Target, a DUF3601 domain-containing protein from Oceanicoccus: MTMDKIEIRVALSVFDKVMTNGERQGEAFFLDGVYAMPSFDGYTVTLSDDKVNLSIQFHNRFNVEYDTKKSLNEFMLKLDRIEQAY

Starting minibinder, 78 residues: SENLTPEERKRQEEVLKELKKDLEELLEKFKSGKIDLKELFRQFVKIQIKFLDKIVDAMGEEVEKIVREFIKKVREAQ

Predicted complex (target, then binder):
Amino acid sequence: MTMDKIEIRVALSVFDKVMTNGERQGEAFFLDGVYAMPSFDGYTVTLSDDKVNLSIQFHNRFNVEYDTKKSLNEFMLKLDRIEQAY
Amino acid sequence: SENLTPEERKRQEEVLKELKKDLEELLEKFKSGKIDLKELFRQFVKIQIKFLDKIVDAMGEEVEKIVREFIKKVREAQ
Repeated sequence: MTMDKIEIRVALSVFDKVMTNGERQGEAFFLDGVYAMPSFDGYTVTLSDDKVNLSIQFHNRFNVEYDTKKSLNEFMLKLDRIEQAY
Repeated sequence: SENLTPEERKRQEEVLKELKKDLEELLEKFKSGKIDLKELFRQFVKIQIKFLDKIVDAMGEEVEKIVREFIKKVREAQ
């Protein structure tokens, strides 16, 4: 899976919006179907839902885990909706 | 990279210096109690966004060292 800088920028922006506008649930924040999990162990930004886990490191490295392409596409649509709405 | 022009080297050094400065200022806010860990991480992400287009692949090791040093100091301040 390859993400360009525009997609990484949107993901980081959405992370900030979930942290700001979301409800705290344990160690995560939740907004409109998306979890944001801060982690200082790997210095990563993590966004997820029940099927997709996206982790972004400071120097533009990322890892995406997903079951199907459909799940990934639906997740990315959620990120776009949050980016536009908040 | 050893093949950078002097101008490219200077620009990269300026970007690295700016990154160090921003992280040092953020660390001082945390150490002084002005911000908590949640706000530290939010502001760290904003710095990440700021530098997304300024950092090229050739700078990766230098950036990683700077970020690792920052994180070590945050852990020591906790």

The site combined a helical face of the target (Arg9, Leu12, Phe15, Asp16, Met19, Thr20) with the stretch from Pro38 to Tyr43 and a loop bearing Phe58. The binder met it mainly through helices 2 and 3. All structures and effects on binding here were computed, not measured.

## Candidate 1: L19V/I71R

Binder Leu19 touched target Phe58, and Ile71 lay against target Phe40 and Tyr43. The predicted verdict on L19V/I71R was an equivalent binder, so the start remained the running best. Val19 still reached Phe58, while Arg71 traded Phe40 for a hydrogen bond to the target's Asp41 backbone, perhaps an even exchange.

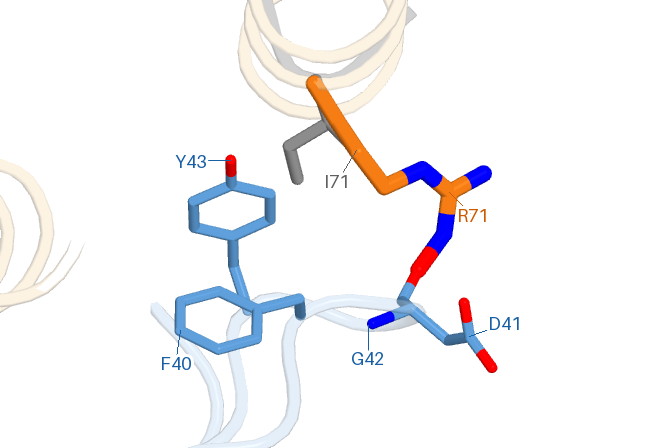
I71R beside target Phe40, Asp41 and Tyr43, with the old side chain gray, the new one orange and target residues blue. These views use one predicted model apiece and draw its polar contacts as dashes; the text follows the consensus of the predictions, so the two can differ.

## Candidate 2: L19I/Q48L/L52A

Binder Leu19 and Gln48 both touched target Phe58. Gln48 also met target Leu12 and hydrogen-bonded to the Gln57 backbone, while Leu52 covered target Ile8 and Arg9. With L19I/Q48L/L52A, the modelled grip was looser than the running best's. Ile19 lost steady contact, Leu48 kept only Phe58 and Ala52 only Arg9. Thinner packing and the missing hydrogen bond could both have contributed.

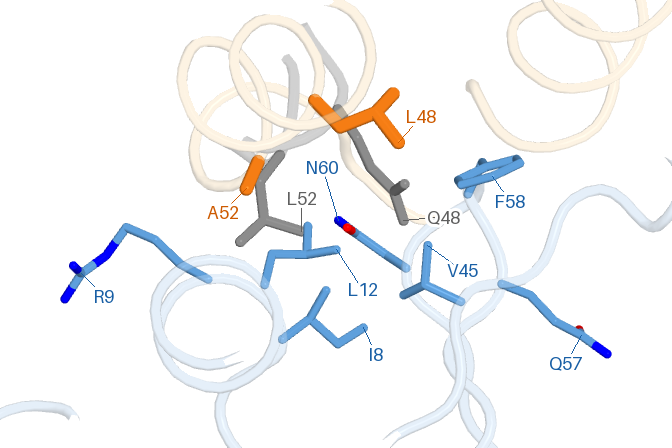
Q48L and L52A with target Ile8, Arg9, Leu12, Gln57 and Phe58.

## Candidate 3: F41Y/K46H

Binder Phe41 rested along target Pro38, Ser39 and Phe40, and Lys46 formed a salt bridge with target Asp16. F41Y/K46H reinforced the predicted interaction and was carried forward. Tyr41 stayed against Pro38, and His46 hydrogen-bonded to Asp16. These contacts did not readily explain the gain, and neither substitution was tried alone.

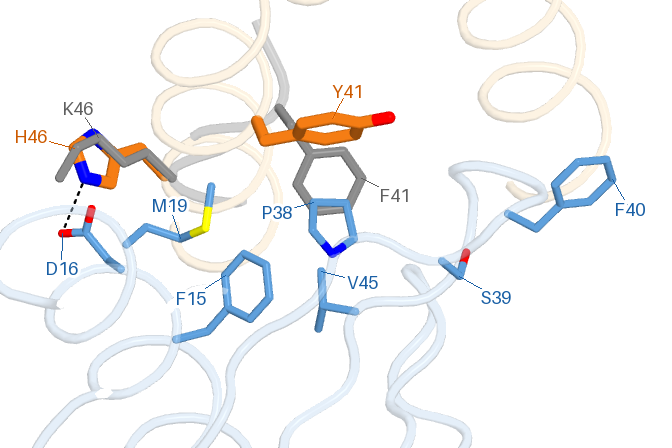
F41Y and K46H with target Asp16, Pro38, Ser39 and Phe40.

## Candidate 4: Q48F

Binder Gln48 sat between target Leu12 and Phe58, bonded to the Gln57 backbone. The Q48F variant was predicted to bind worse. The ring kept both hydrophobic neighbors and added target His59, but the hydrogen bond disappeared, as it had with leucine. That suggested the amide mattered more than extra nonpolar surface.

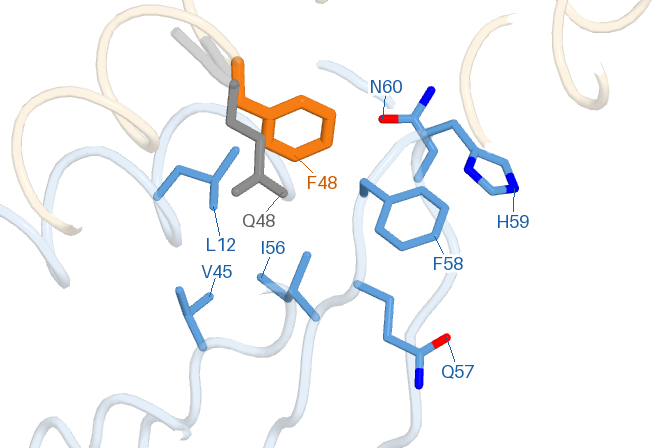
Q48F among target Leu12, Gln57, Phe58 and His59.

## Candidate 5: F44L

Binder Phe44, in helix 2, leaned on target Phe58. With F44L, the computed interaction gained strength, making this the running best. Leu44 touched target Tyr43 as well as Phe58, and binder Gln48 gained a hydrogen bond to target Asn60. The smaller side chain may have fitted more easily between the two loops.

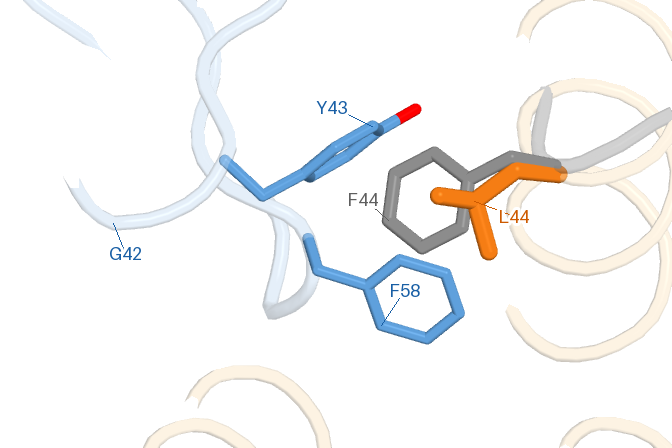
F44L with target Gly42, Tyr43 and Phe58.

## Candidate 6: R42K/L52N/E64F

Binder Arg42 engaged target Asp16, Met19 and Thr20, Leu52 touched target Ile8, Arg9 and Asn60, and Glu64 grazed target His59. R42K/L52N/E64F was a predicted loss for binding. Lys42 kept the polar links but lost Met19, and Asn52 made only a backbone hydrogen bond to Asn60. The lost packing probably outweighed Phe64's contacts with target Tyr43 and His59.

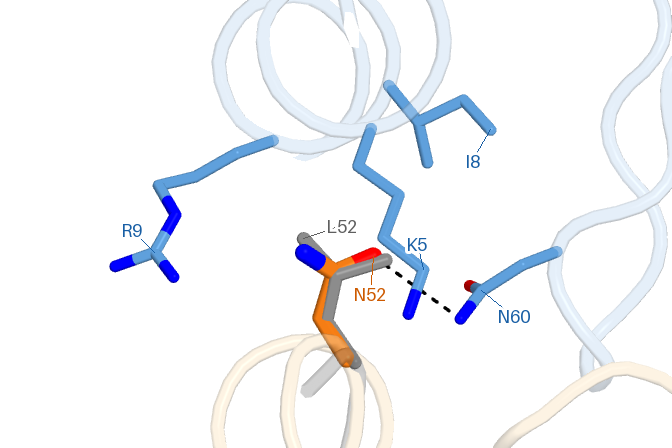
L52N near target Ile8, Arg9 and Asn60.

## Candidate 7: V45R/D53Y

Binder Val45 nestled against target Leu12 and Phe15, and Asp53 paired with target Arg9. The predicted verdict on V45R/D53Y was a severely impaired binder. Arg45 left Leu12 and reached the target's Gly42 backbone, while Tyr53 touched target Lys5 with no salt bridge. A long, charged side chain in a hydrophobic spot was one likely cost.

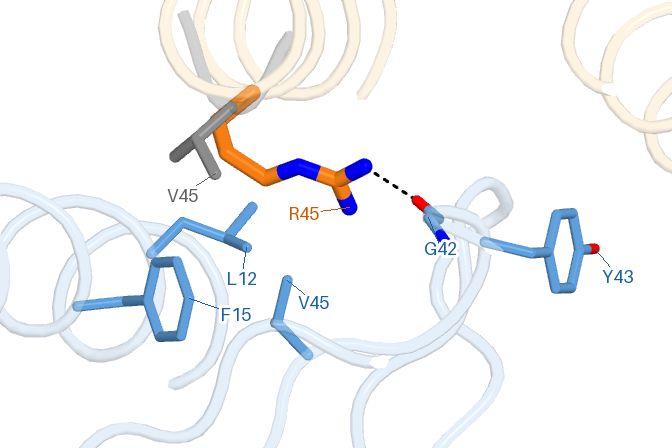
Binder V45R with target Leu12, Phe15, Gly42 and the target's own Val45.

## Candidate 8: I71M

Binder Ile71, in helix 3, contacted target Phe40 and Tyr43. Once I71M was made, the modelled binder gripped more tightly and became the running best. Met71 lay against target Asp41 and Gly42, and binder Asp57 gained a salt bridge to target Arg61. A flexible, unbranched side chain may have followed the loop's contour better.

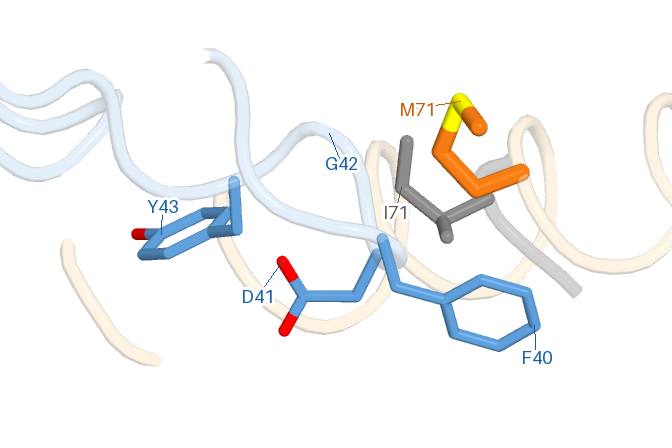
I71M beside target Phe40, Asp41, Gly42 and Tyr43.

## Candidate 9: L44D/V45N/V63L

Binder Leu44 touched target Gly42 and Phe58, Val45 met target Leu12 and Phe15, and Val63 met target Phe58 and His59. L44D/V45N/V63L badly undermined the predicted interaction. The binder could not be placed reliably, leaving its contacts unknown. Burying polar Asp44 and Asn45 against hydrophobic surface was plausibly too costly.

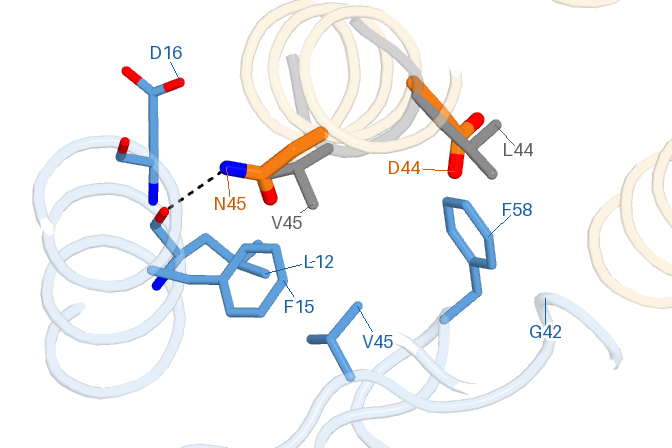
V45N and L44D with target Leu12, Phe15, Gly42 and Phe58.

## Candidate 10: L19F/R42N/R75I

Binder Leu19 and Arg75 touched target Phe58 and Phe40 respectively, while Arg42 spanned target Asp16, Met19 and Thr20. The L19F/R42N/R75I variant was expected to bind less well. Phe19 retained Phe58, but Asn42 held only Thr20 and Ile75 scarcely reached Phe40. Losing Arg42's salt bridge to Asp16 was a possible cause.

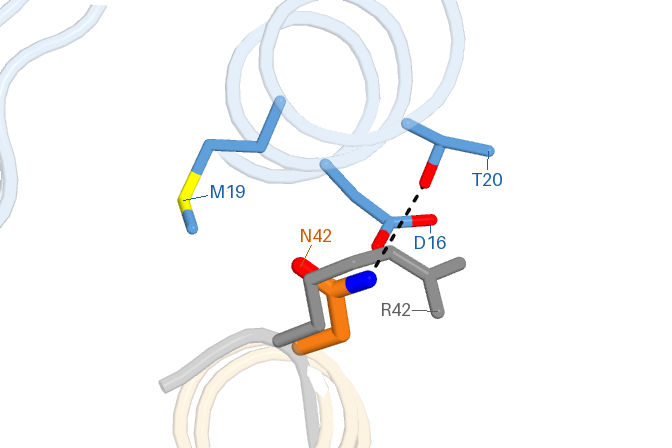
R42N facing target Asp16, Met19 and Thr20.

## Candidate 11: K38A

Binder Lys38 lay across target Met19 and Phe29 and hydrogen-bonded to the Met19 backbone. With K38A, the computed interaction lost strength against the running best. Alanine only brushed Met19, suggesting that lysine's long hydrocarbon stem and terminal amine had been useful here.

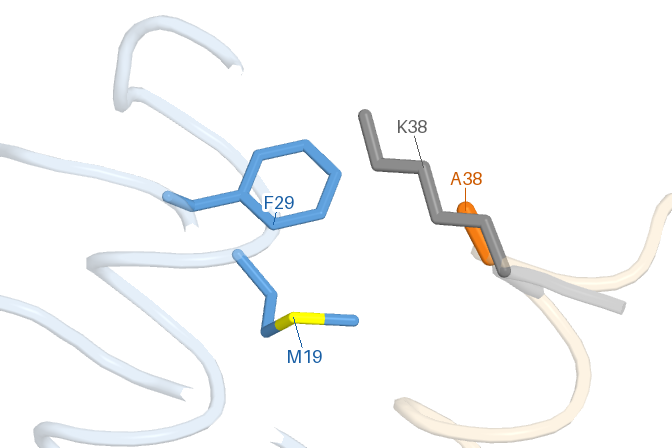
K38A beside target Met19 and Phe29.

## Candidate 12: Y41V/R68K/M71K

Binder Tyr41 by now hydrogen-bonded to the target backbone at Ser39 and Phe40. Arg68 paired with target Asp41, and Met71 covered target Asp41 and Gly42. Y41V/R68K/M71K was a large predicted loss for binding. Val41 made hydrophobic contacts without those bonds, Lys68 had no lasting partner, and Lys71 shifted to target Ser39, Phe40 and Tyr43. Together they probably disrupted the hold on this loop.

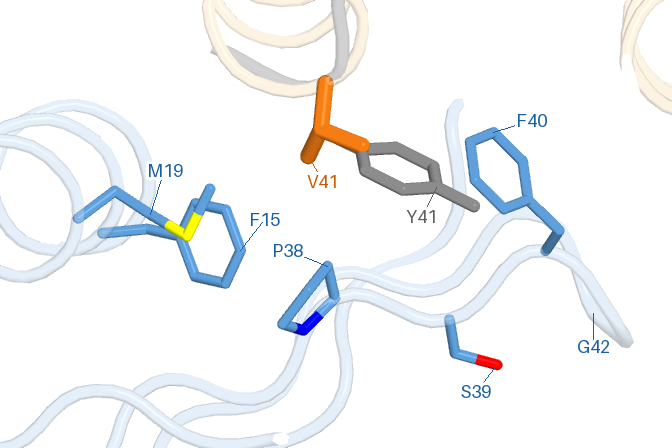
Y41V with target Phe15, Met19, Pro38, Ser39 and Phe40.

## Candidate 13: I47V

Binder Ile47 rested against target Phe58. The predicted verdict on I47V was an equivalent binder, and the running best stood. Valine still reached the ring, so the extra carbon seemed dispensable.

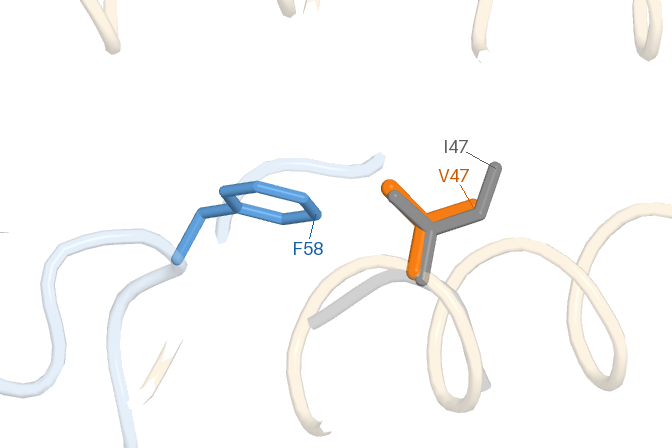
I47V next to target Phe58.

## Candidate 14: I47M/D57E/E64R

Binder Ile47 touched target Phe58, Asp57 paired with target Arg61, and Glu64 lay against target Tyr43. With I47M/D57E/E64R, the modelled grip tightened, and all three were carried forward. Each position kept its partner, Arg64 added a hydrogen bond to target Gln57, and binder Ile55 joined the cluster around Phe58. Longer side chains may have improved reach, though no substitution was isolated.

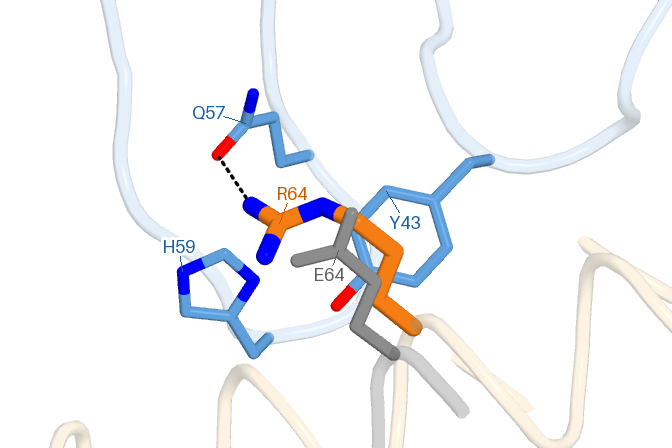
E64R with target Tyr43, Gln57 and His59.

## Candidate 15: K38A/I49F/D53Q

Binder Lys38 held target Met19 and Phe29, Ile49 touched target Leu12, and Asp53 now paired with target Lys5. K38A/I49F/D53Q severely undermined the predicted interaction, and no trustworthy bound arrangement emerged. K38A had already been unfavorable alone, and crowding by Phe49 or removal of Asp53's charge may have compounded it.

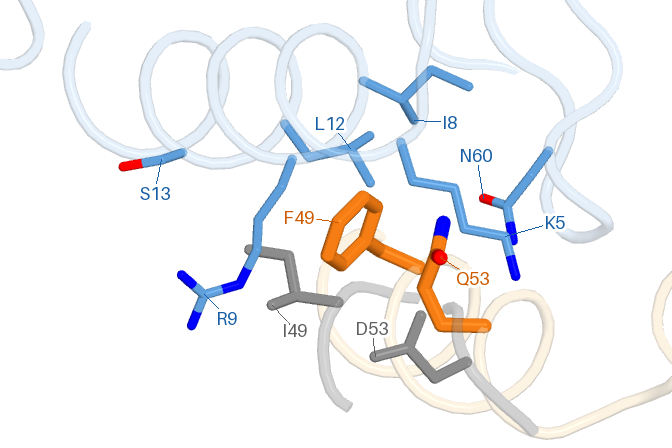
I49F and D53Q laid onto the earlier design's pose, near target Lys5, Arg9 and Leu12.

## Candidate 16: R75Y

Binder Arg75 lay against target Phe40 and hydrogen-bonded to its backbone. R75Y was computed to be binding-neutral and was not kept. Tyrosine reproduced both contacts, suggesting that reach and hydrogen bonding mattered more than charge.

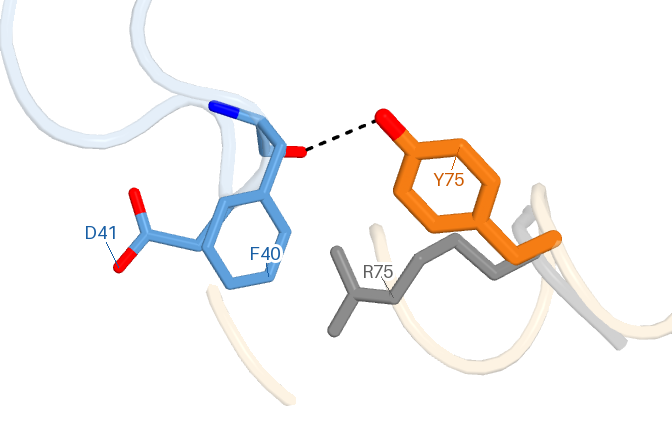
R75Y beside target Phe40 and Asp41.

## Candidate 17: V45L

Binder Val45 still sat against target Leu12 and Phe15. The predicted verdict on V45L was a greatly impaired binder. Leucine kept both contacts and added target Asp16, but binder Lys38 lost its hydrogen bond and Asp53 its salt bridge. The extra bulk probably nudged helix 2 out of position.

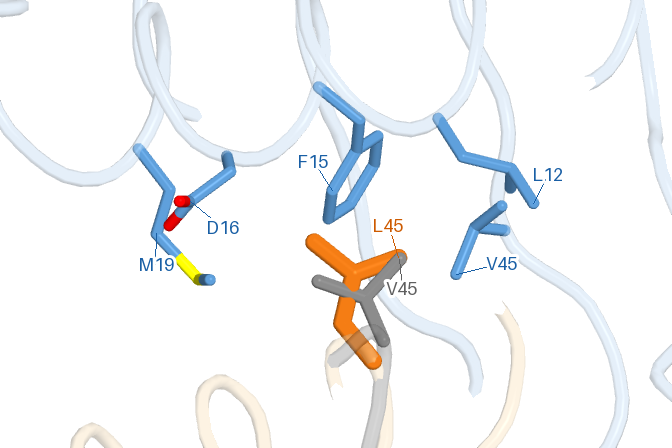
Binder V45L with target Leu12, Phe15 and Asp16.

## The resulting design and its interface

Candidate 14 was the overall best, carrying F41Y/F44L/K46H/I47M/D57E/E64R/I71M, and was predicted to bind far better than the start.

Its sequence: SENLTPEERKRQEEVLKELKKDLEELLEKFKSGKIDLKELYRQLVHMQIKFLDKIVEAMGEEVRKIVREFMKKVREAQ

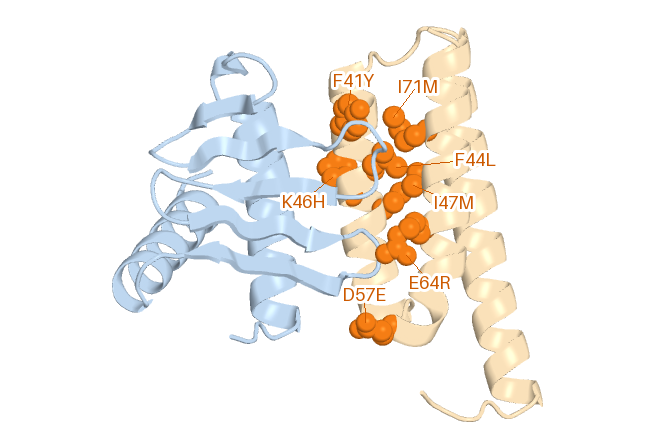
The final complex, with the target pale blue, the binder pale orange and side chains that differ from the start as orange spheres.

The predictions favored a closely fitted binder helix 2. Single substitutions supported compact Val45 against target Leu12 and Phe15, hydrogen-bonding Gln48 at the target's Gln57 backbone, long Lys38 over target Met19 and Phe29, and leucine over phenylalanine at position 44. On helix 3, they supported flexible Met71 beside target Asp41 and Gly42.

Less directly, the predictions favored binder Tyr41 and Arg68 making polar links to that same target loop, Arg42 pairing with target Asp16, a hydrophobic Leu52, and nonpolar side chains around target Phe58. Binder positions 47 and 75 tolerated some variety. The changes to avoid were extra bulk at binder position 45, hydrophobic replacements for Gln48, truncation of Lys38 and, probably, polar side chains at 44 and 45.